Q: The target is an ESAT-6-like protein from Bacillota: MAYFQVTSSDLRSKAGRLSDLNSQFKARASQLGEQETSLCSMWEGQAKDAFHQAFLRDRQQMDAFILLIERYIQALLEIANRYEQAENRNREIAAARKY

The starting antibody Fv is: VH: QVQLQQSGPRLVRPSQTLSLTCAISGDSITGAPIAWSWIRQSPSRGLEWLGRTSYKSRWNNDYAVSVKSRITVNPDTSRNQFTLQLNSVTPEDTALYYCARSNMLKFAIDIWGQGTLVTVSS VL: QSALTQPASVSGSPGQSITISCTGTSSEVGSLLTVSWYQQHPDKAPKVLLYEDSKRPSGVSSRFSGSKSGNTASLTISGLQAEDQADYHCSSLTSNLIEVFGGGTKLTVL

In silico complex, binder last:
Amino acid sequence: MAYFQVTSSDLRSKAGRLSDLNSQFKARASQLGEQETSLCSMWEGQAKDAFHQAFLRDRQQMDAFILLIERYIQALLEIANRYEQAENRNREIAAARKY
Amino acid sequence: QVQLQQSGPRLVRPSQTLSLTCAISGDSITGAPIAWSWIRQSPSRGLEWLGRTSYKSRWNNDYAVSVKSRITVNPDTSRNQFTLQLNSVTPEDTALYYCARSNMLKFAIDIWGQGTLVTVSS
Amino acid sequence: QSALTQPASVSGSPGQSITISCTGTSSEVGSLLTVSWYQQHPDKAPKVLLYEDSKRPSGVSSRFSGSKSGNTASLTISGLQAEDQADYHCSSLTSNLIEVFGGGTKLTVL
Repeated sequence: MAYFQVTSSDLRSKAGRLSDLNSQFKARASQLGEQETSLCSMWEGQAKDAFHQAFLRDRQQMDAFILLIERYIQALLEIANRYEQAENRNREIAAARKY
Repeated sequence: QVQLQQSGPRLVRPSQTLSLTCAISGDSITGAPIAWSWIRQSPSRGLEWLGRTSYKSRWNNDYAVSVKSRITVNPDTSRNQFTLQLNSVTPEDTALYYCARSNMLKFAIDIWGQGTLVTVSS
Repeated sequence: QSALTQPASVSGSPGQSITISCTGTSSEVGSLLTVSWYQQHPDKAPKVLLYEDSKRPSGVSSRFSGSKSGNTASLTISGLQAEDQADYHCSSLTSNLIEVFGGGTKLTVL
């Protein structure tokens, strides 16, 4: 039987760690955007336009990844919630058997 | 069955603080993958998301840029409720205010409160 | 000024299909990353119709379908019925976790 010994607290801690890392990535993506804007203000022409379009595509991928990680964080929190609820139901069942 | 019950004043004077409460029944405010939001609606602006509070490893708030300097969303775990405070209101803050539950795995607002029409007028 | 642009109104006859568009219109939105659609009847709170561009929650008719291409999302209602007369709102979540709504579309069933 494949089984991992994890607590709801462990899962929430890992979700918090991922949230902090995702926030750092968001900050770096924003910094890259600021640098790209500055760089593009320095010239005109087809080369600048091509560079800017490539960057916009890359930035779209970064934004999509930020939301993917947010979904991953929420999935971990949902699993943590399920573990906690299952343990509460087991305690309630055990308590009810004393009738 | 999760239900959201709103309470708070319907008339607020300009420059005062608008304060609304949303009581949660049938769900826990610290549940996952859930966040708790405030949204308002007016004829001139339609639906406008104002902000949310969510619990991950700590409480996190996200606010709309348009109100970020004036808004606070506070969770109250002991009462299983959350509040909206919007400072320095003007008549442009007149709207129908909703509290709502957001599913942060699906990125959807799946449960809405009944709505509270708040008028900002002298 | 909505960050998402929707037509102000659309109309159709019973049995027809109609489509409502939702287009990202500001740099704040960036790309449409994940789109939700909400139906709102008069004097009622909105109700989610679609999430993640095209997924239906339990209890939502398969007459409602969604798609997204480029920076435009679409809600299609097939087999139009009188009870479909309502306001329809699109929304998107930005990578900063800010929710934005369209201006809303009033659907009239003729």

A: All structures and binding outcomes here are computed predictions, not measurements.

Q: Numbering each chain sequentially, the first variant is VH K56T + VL L33W. The lysine forms a salt bridge with target E70 and touches I73 and L77; the leucine rests on target D63, A64 and L67. True or false: binding changes very little.

A: False; predicted binding deteriorates, so the start remains the running best. The variant has no reliable placement, but losing the charge pair or adding a bulky ring could be responsible.

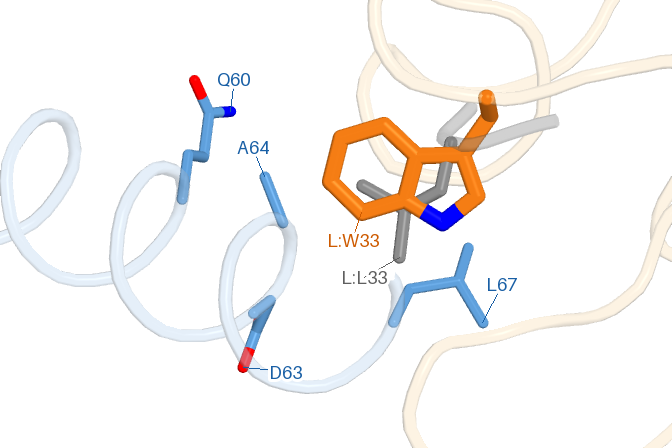
VL L33W beside target Q60, D63, A64 and L67, with the old side chain gray, the new one orange and target residues blue. Only one of the repeated predictions is pictured each time, with dashes for its possible hydrogen bonds; only those that persist from model to model count as bonds in the text.

Q: VL S95 hydrogen-bonds to target D63 and touches I66. Is VL S95Y bad news for binding?

A: Yes, modelled binding suffers badly, and no clear complex emerges. Tyrosine keeps a hydroxyl, but probably holds it too far out on a ring too large for the site.

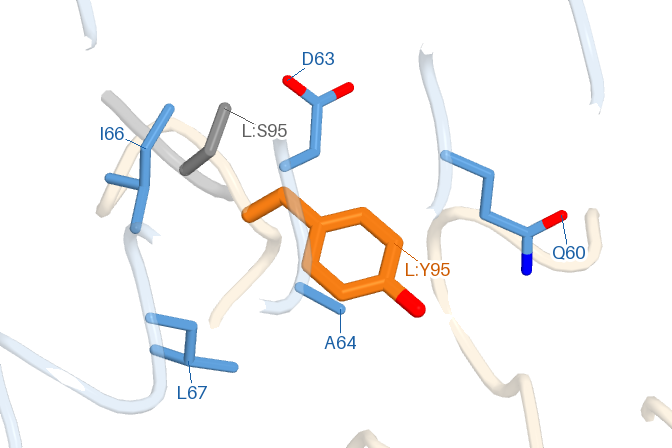
VL S95Y near target D63, I66 and L67.

Q: VH L105 lies against target R71, Q74 and A75, with a backbone hydrogen bond to R71. VL S95 bonds to target D63, and VL L97 touches target E70. Does VH L105Y + VL S95T + VL L97V weaken binding?

A: Yes, sharply, by the prediction. The new contacts are uncertain. Reshaping these side chains together may spoil the fit, though none can be blamed individually.

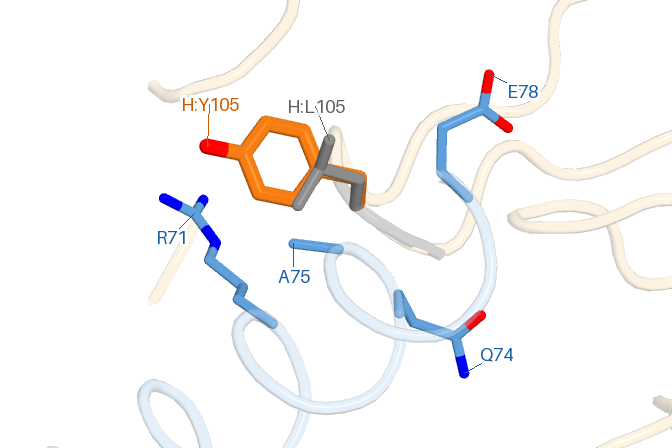
VH L105Y near target R71, Q74, A75 and E78.

Q: VH G31 has no steady contact, VL S31 touches target Q60, and VL L33 covers target D63, A64 and L67. Does VH G31S + VL S31E + VL L33G bring stronger binding than the running best's?

A: Yes, stronger binding is predicted, making this the running best. VH S31 grazes target R12 and N81, VL G33 grazes target R71, and VL E31 has no steady partner. VH T30 and VH Y55 gain backbone hydrogen bonds to target R12. Meanwhile, target R71 loses its hydrogen bond to VH L105 and its salt bridge to VL E52. The Fv may be settling toward target R12, but the responsible mutation is unclear.

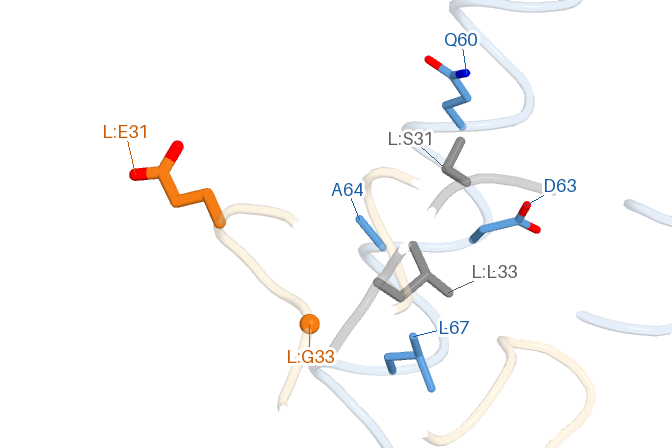
VL L33G + VL S31E near target Q60, D63, A64 and L67.

Q: VH P33 sits against target Q74 and E78, and VH M104 also meets Q74. Would VH P33I + VH M104L be preferred over the running best?

A: No, the running best is expected to bind far better. The variant's placement is uncertain, and either mutation might disturb the packing around target Q74.

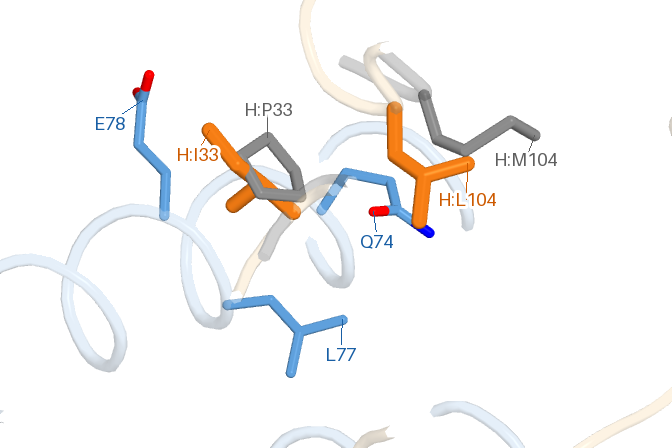
VH P33I + VH M104L laid onto the earlier design's pose, near target Q74, L77 and E78.

Q: Take VH P33I alone, replacing that proline against target Q74 and E78. True or false: binding hardly changes.

A: False; computed binding deteriorates greatly, again without a dependable complex, so this mutation is enough by itself. Proline's compact ring probably both fits the helix surface and holds CDR-H1 in shape.

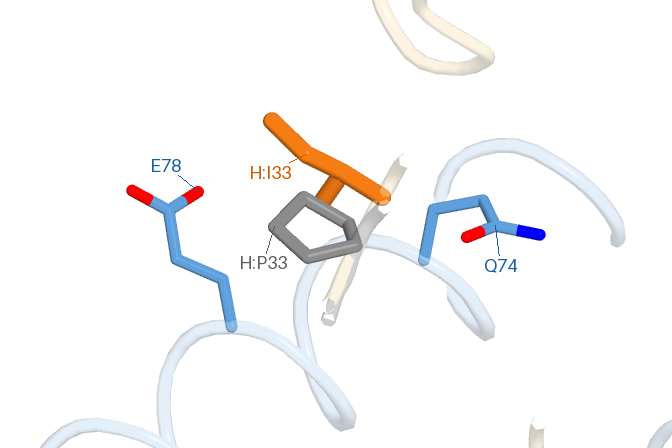
VH P33I near target Q74 and E78.

Q: VH A32 touches target L77 and has a backbone hydrogen bond to N81. VH K56 bonds to target R12, S19 and E70, while VL S27 skims target D63 and L67. Is VH A32E + VH K56H + VL S27W bad news?

A: Yes, predicted binding suffers heavily, and the contacts cannot be assigned. Histidine is shorter than lysine and mostly uncharged, so the salt bridge probably goes, although the other two mutations could also cause crowding.

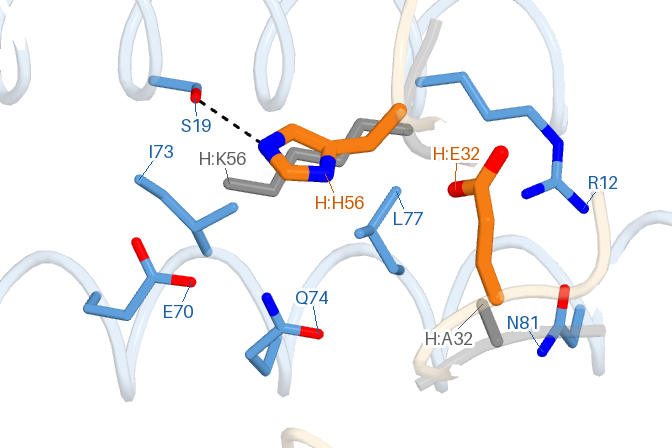
VH K56H + VH A32E near target R12, S19, E70, L77 and N81.

Q: VH L105, in CDR-H3, now rests on target Q74 and A75. Does VH L105W weaken binding?

A: Yes, the predicted loss is large, with no trustworthy arrangement. Space against this helix may suit leucine but not an aromatic ring, which also fits the earlier variant with tyrosine here.

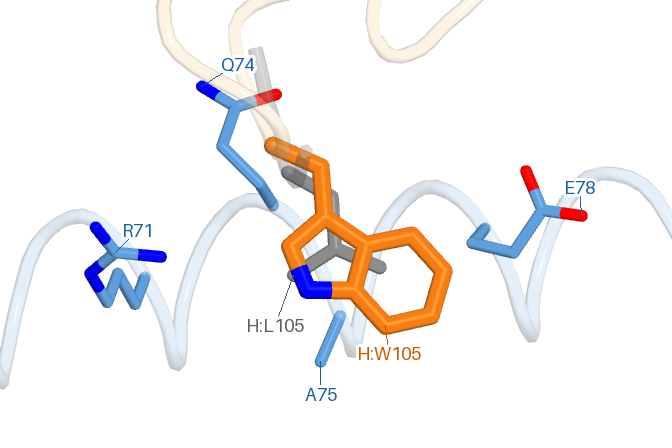
VH L105W near target R71, Q74, A75 and E78.

Q: VH Y55 lies against target R12 with a backbone hydrogen bond, VH M104 meets target Q74, and VL L97 meets target E70. Does VH Y55D + VH M104R + VL L97Y bring stronger binding?

A: No, modelled binding weakens greatly. The geometry is unresolved, but two new charges and a larger ring could each upset packing made by greasy side chains.

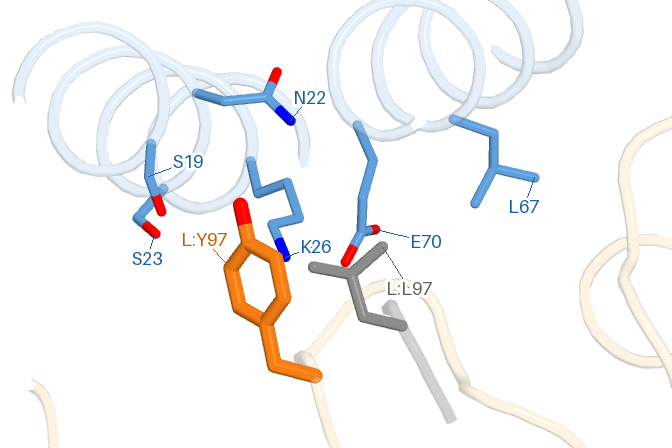
VL L97Y near target N22, K26, L67 and E70.

Q: VH S31 brushes target R12 and N81, and VH M104 touches target Q74. Would VH S31G + VH M104I be preferred?

A: No, the running best is predicted to bind much better, and the variant cannot be placed reliably. Glycine may loosen CDR-H1, or branched isoleucine may fit less well than flexible methionine.

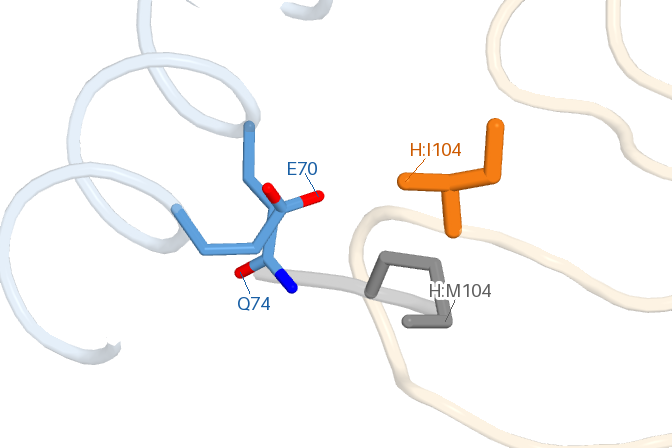
VH M104I near target E70 and Q74.

Q: VH A32W replaces the alanine that meets target L77 and N81. True or false: binding stays much the same.

A: False; computed binding falls steeply. No convincing complex forms, probably because a space suited to a methyl group cannot hold tryptophan.

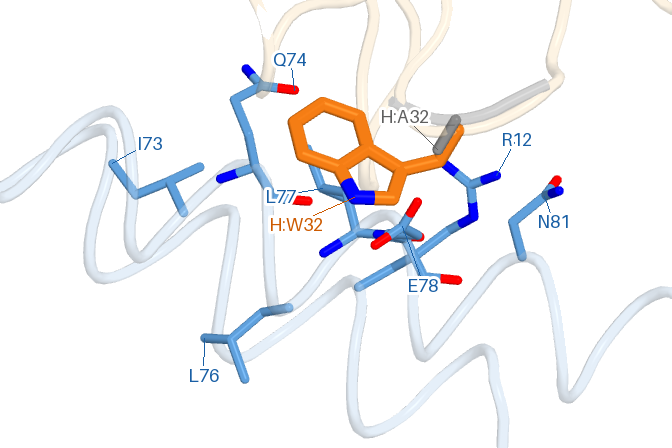
VH A32W laid onto the earlier design's pose, near target R12, L77, E78 and N81.

Q: VH M104 contacts target Q74, VL S27 skims target D63 and L67, and VL N96 just reaches target K26. Is VH M104Y + VL S27R + VL N96W bad news?

A: Yes, predicted binding suffers severely, leaving no dependable contacts to explain why. Every variant replacing VH M104 so far fares poorly, but always alongside other mutations.

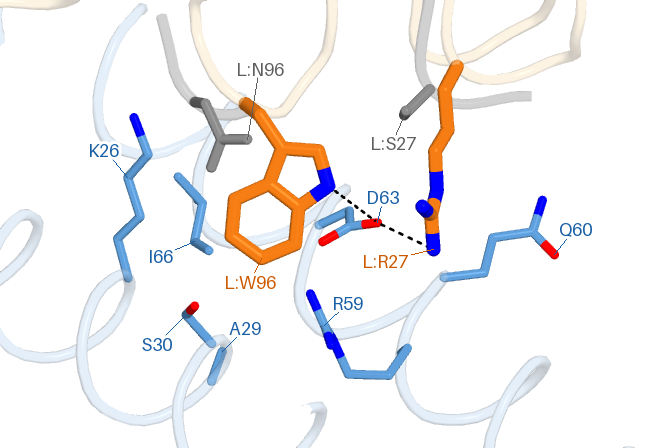
VL N96W + VL S27R near target K26, Q60, D63 and I66.

Q: VL E31 has no steady contact with the target. Does restoring serine, VL E31S, weaken binding?

A: No, it strengthens predicted binding and becomes the running best. The serine lightly touches target A64, VH L105 and VL G33 gain backbone hydrogen bonds to target R71, and VH F107 settles against target E70. Glutamate may be repelled by nearby target D63, so the earlier improvement probably comes despite VL S31E.

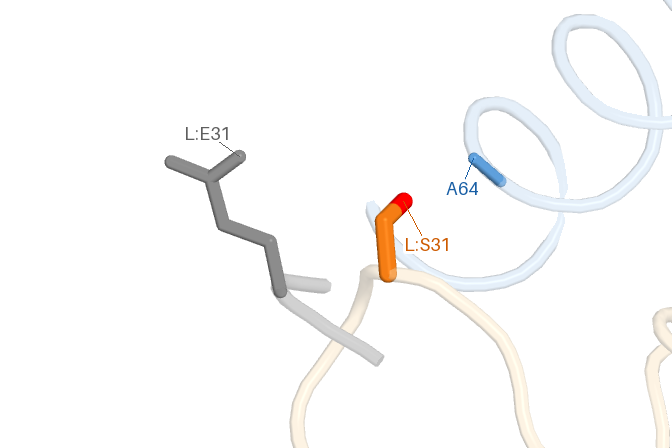
VL E31S near target A64.

Q: VH A32 still meets target L77 and N81, and VL T34 grazes target L67. Does VH A32S + VL T34F bring stronger binding?

A: No, it is expected to bind far more weakly, in no well-defined position. A hydroxyl may suit nonpolar target L77 poorly, or phenylalanine may crowd CDR-L1.

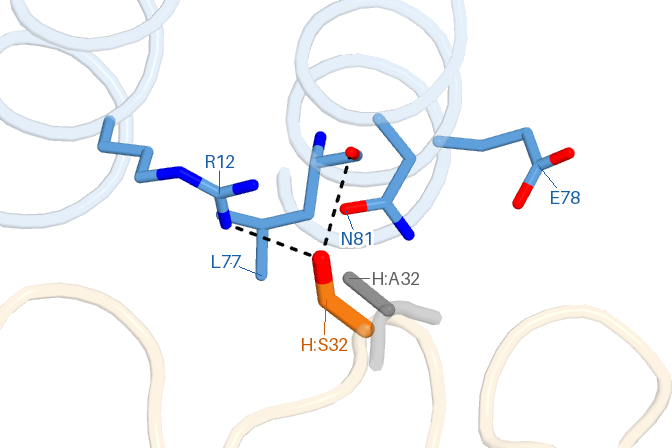
VH A32S near target R12, L77, E78 and N81.

Q: VH S54 has no steady partner, and VL S31 only brushes target A64. Would VH S54Q + VL S31I be preferred?

A: Yes, it binds better in the prediction and becomes the running best. VH Q54 hydrogen-bonds to target Q74, and VL I31 nestles against target D63, A64 and L67. VL N96 gains a backbone hydrogen bond to target K26, while VH F107 leaves target E70. Glutamine's reach and isoleucine's nonpolar surface may both help; neither is isolated.

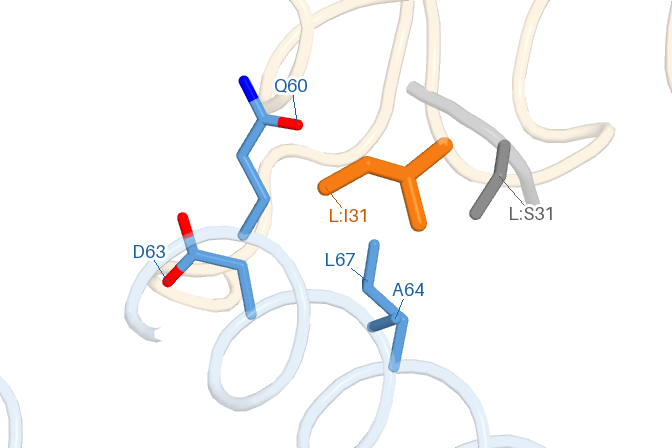
VL S31I near target Q60, D63, A64 and L67.

Q: VH K56 pairs with target E70, hydrogen-bonds to S19, touches L77 and has a backbone hydrogen bond to R12. True or false: VH K56E changes binding very little.

A: False; predicted binding deteriorates. The glutamate keeps target R12 and L77 but loses S19 and sits near the like charge of E70. VH A32 and VH Y55 also lose backbone hydrogen bonds. Repulsion in place of a salt bridge probably outweighs some packing gained elsewhere.

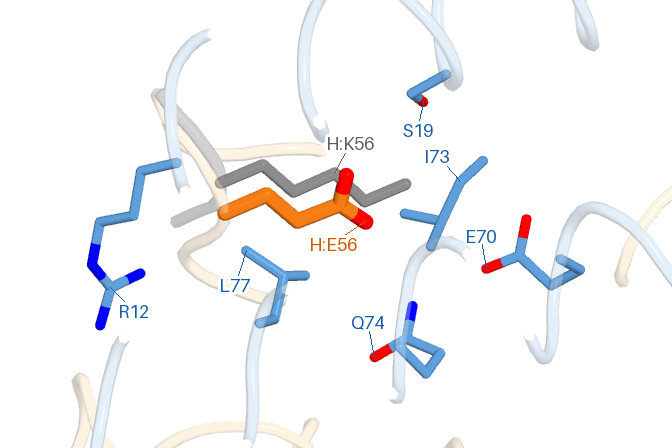
VH K56E near target R12, S19, E70 and L77.

Q: Which design is best overall?

A: The one carrying VH G31S + VH S54Q + VL S31I + VL L33G. Its interface is modelled with confidence, and it is predicted to bind far better than the start: VH: QVQLQQSGPRLVRPSQTLSLTCAISGDSITSAPIAWSWIRQSPSRGLEWLGRTQYKSRWNNDYAVSVKSRITVNPDTSRNQFTLQLNSVTPEDTALYYCARSNMLKFAIDIWGQGTLVTVSS VL: QSALTQPASVSGSPGQSITISCTGTSSEVGILGTVSWYQQHPDKAPKVLLYEDSKRPSGVSSRFSGSKSGNTASLTISGLQAEDQADYHCSSLTSNLIEVFGGGTKLTVL

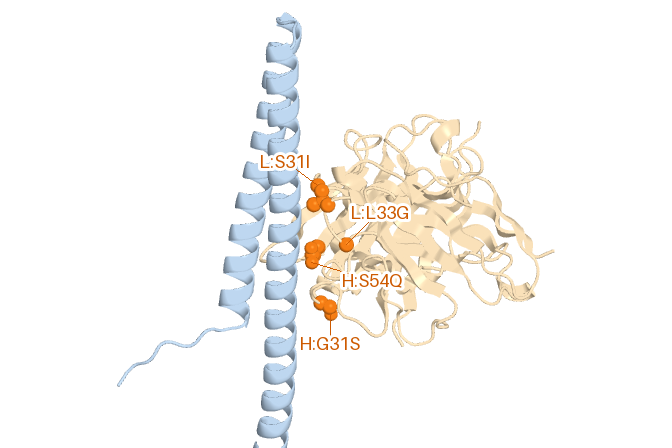
The final complex, with the target pale blue, the binder pale orange and side chains that differ from the start as orange spheres.

Q: What does this target want from a binder?

A: The predictions favor compact nonpolar side chains against its helices: VH A32 on target L77, VH P33 on target Q74 and E78, and VH L105 on target R71, Q74 and A75. The patch around target L67 suits aliphatic VL I31, VL L32 and VL L93, with nearby VL G33 offering its backbone to target R71. VH M104 and VL L97 seem worth keeping, though neither is changed alone.

They also favor matched polar partners: positive VH K56 and VH R58 for target E70 and D20, negative VL E52 for target R71, small VL S95 for target D63, and longer VH Q54 for target Q74. Backbone hydrogen bonds to target R12, N81 and K26 complete the interface.

They disfavor large aromatics at VH 32, VH 105 and VL 95, isoleucine in place of VH P33, and glutamate at VH 56 or VL 31, near the target's own acidic residues.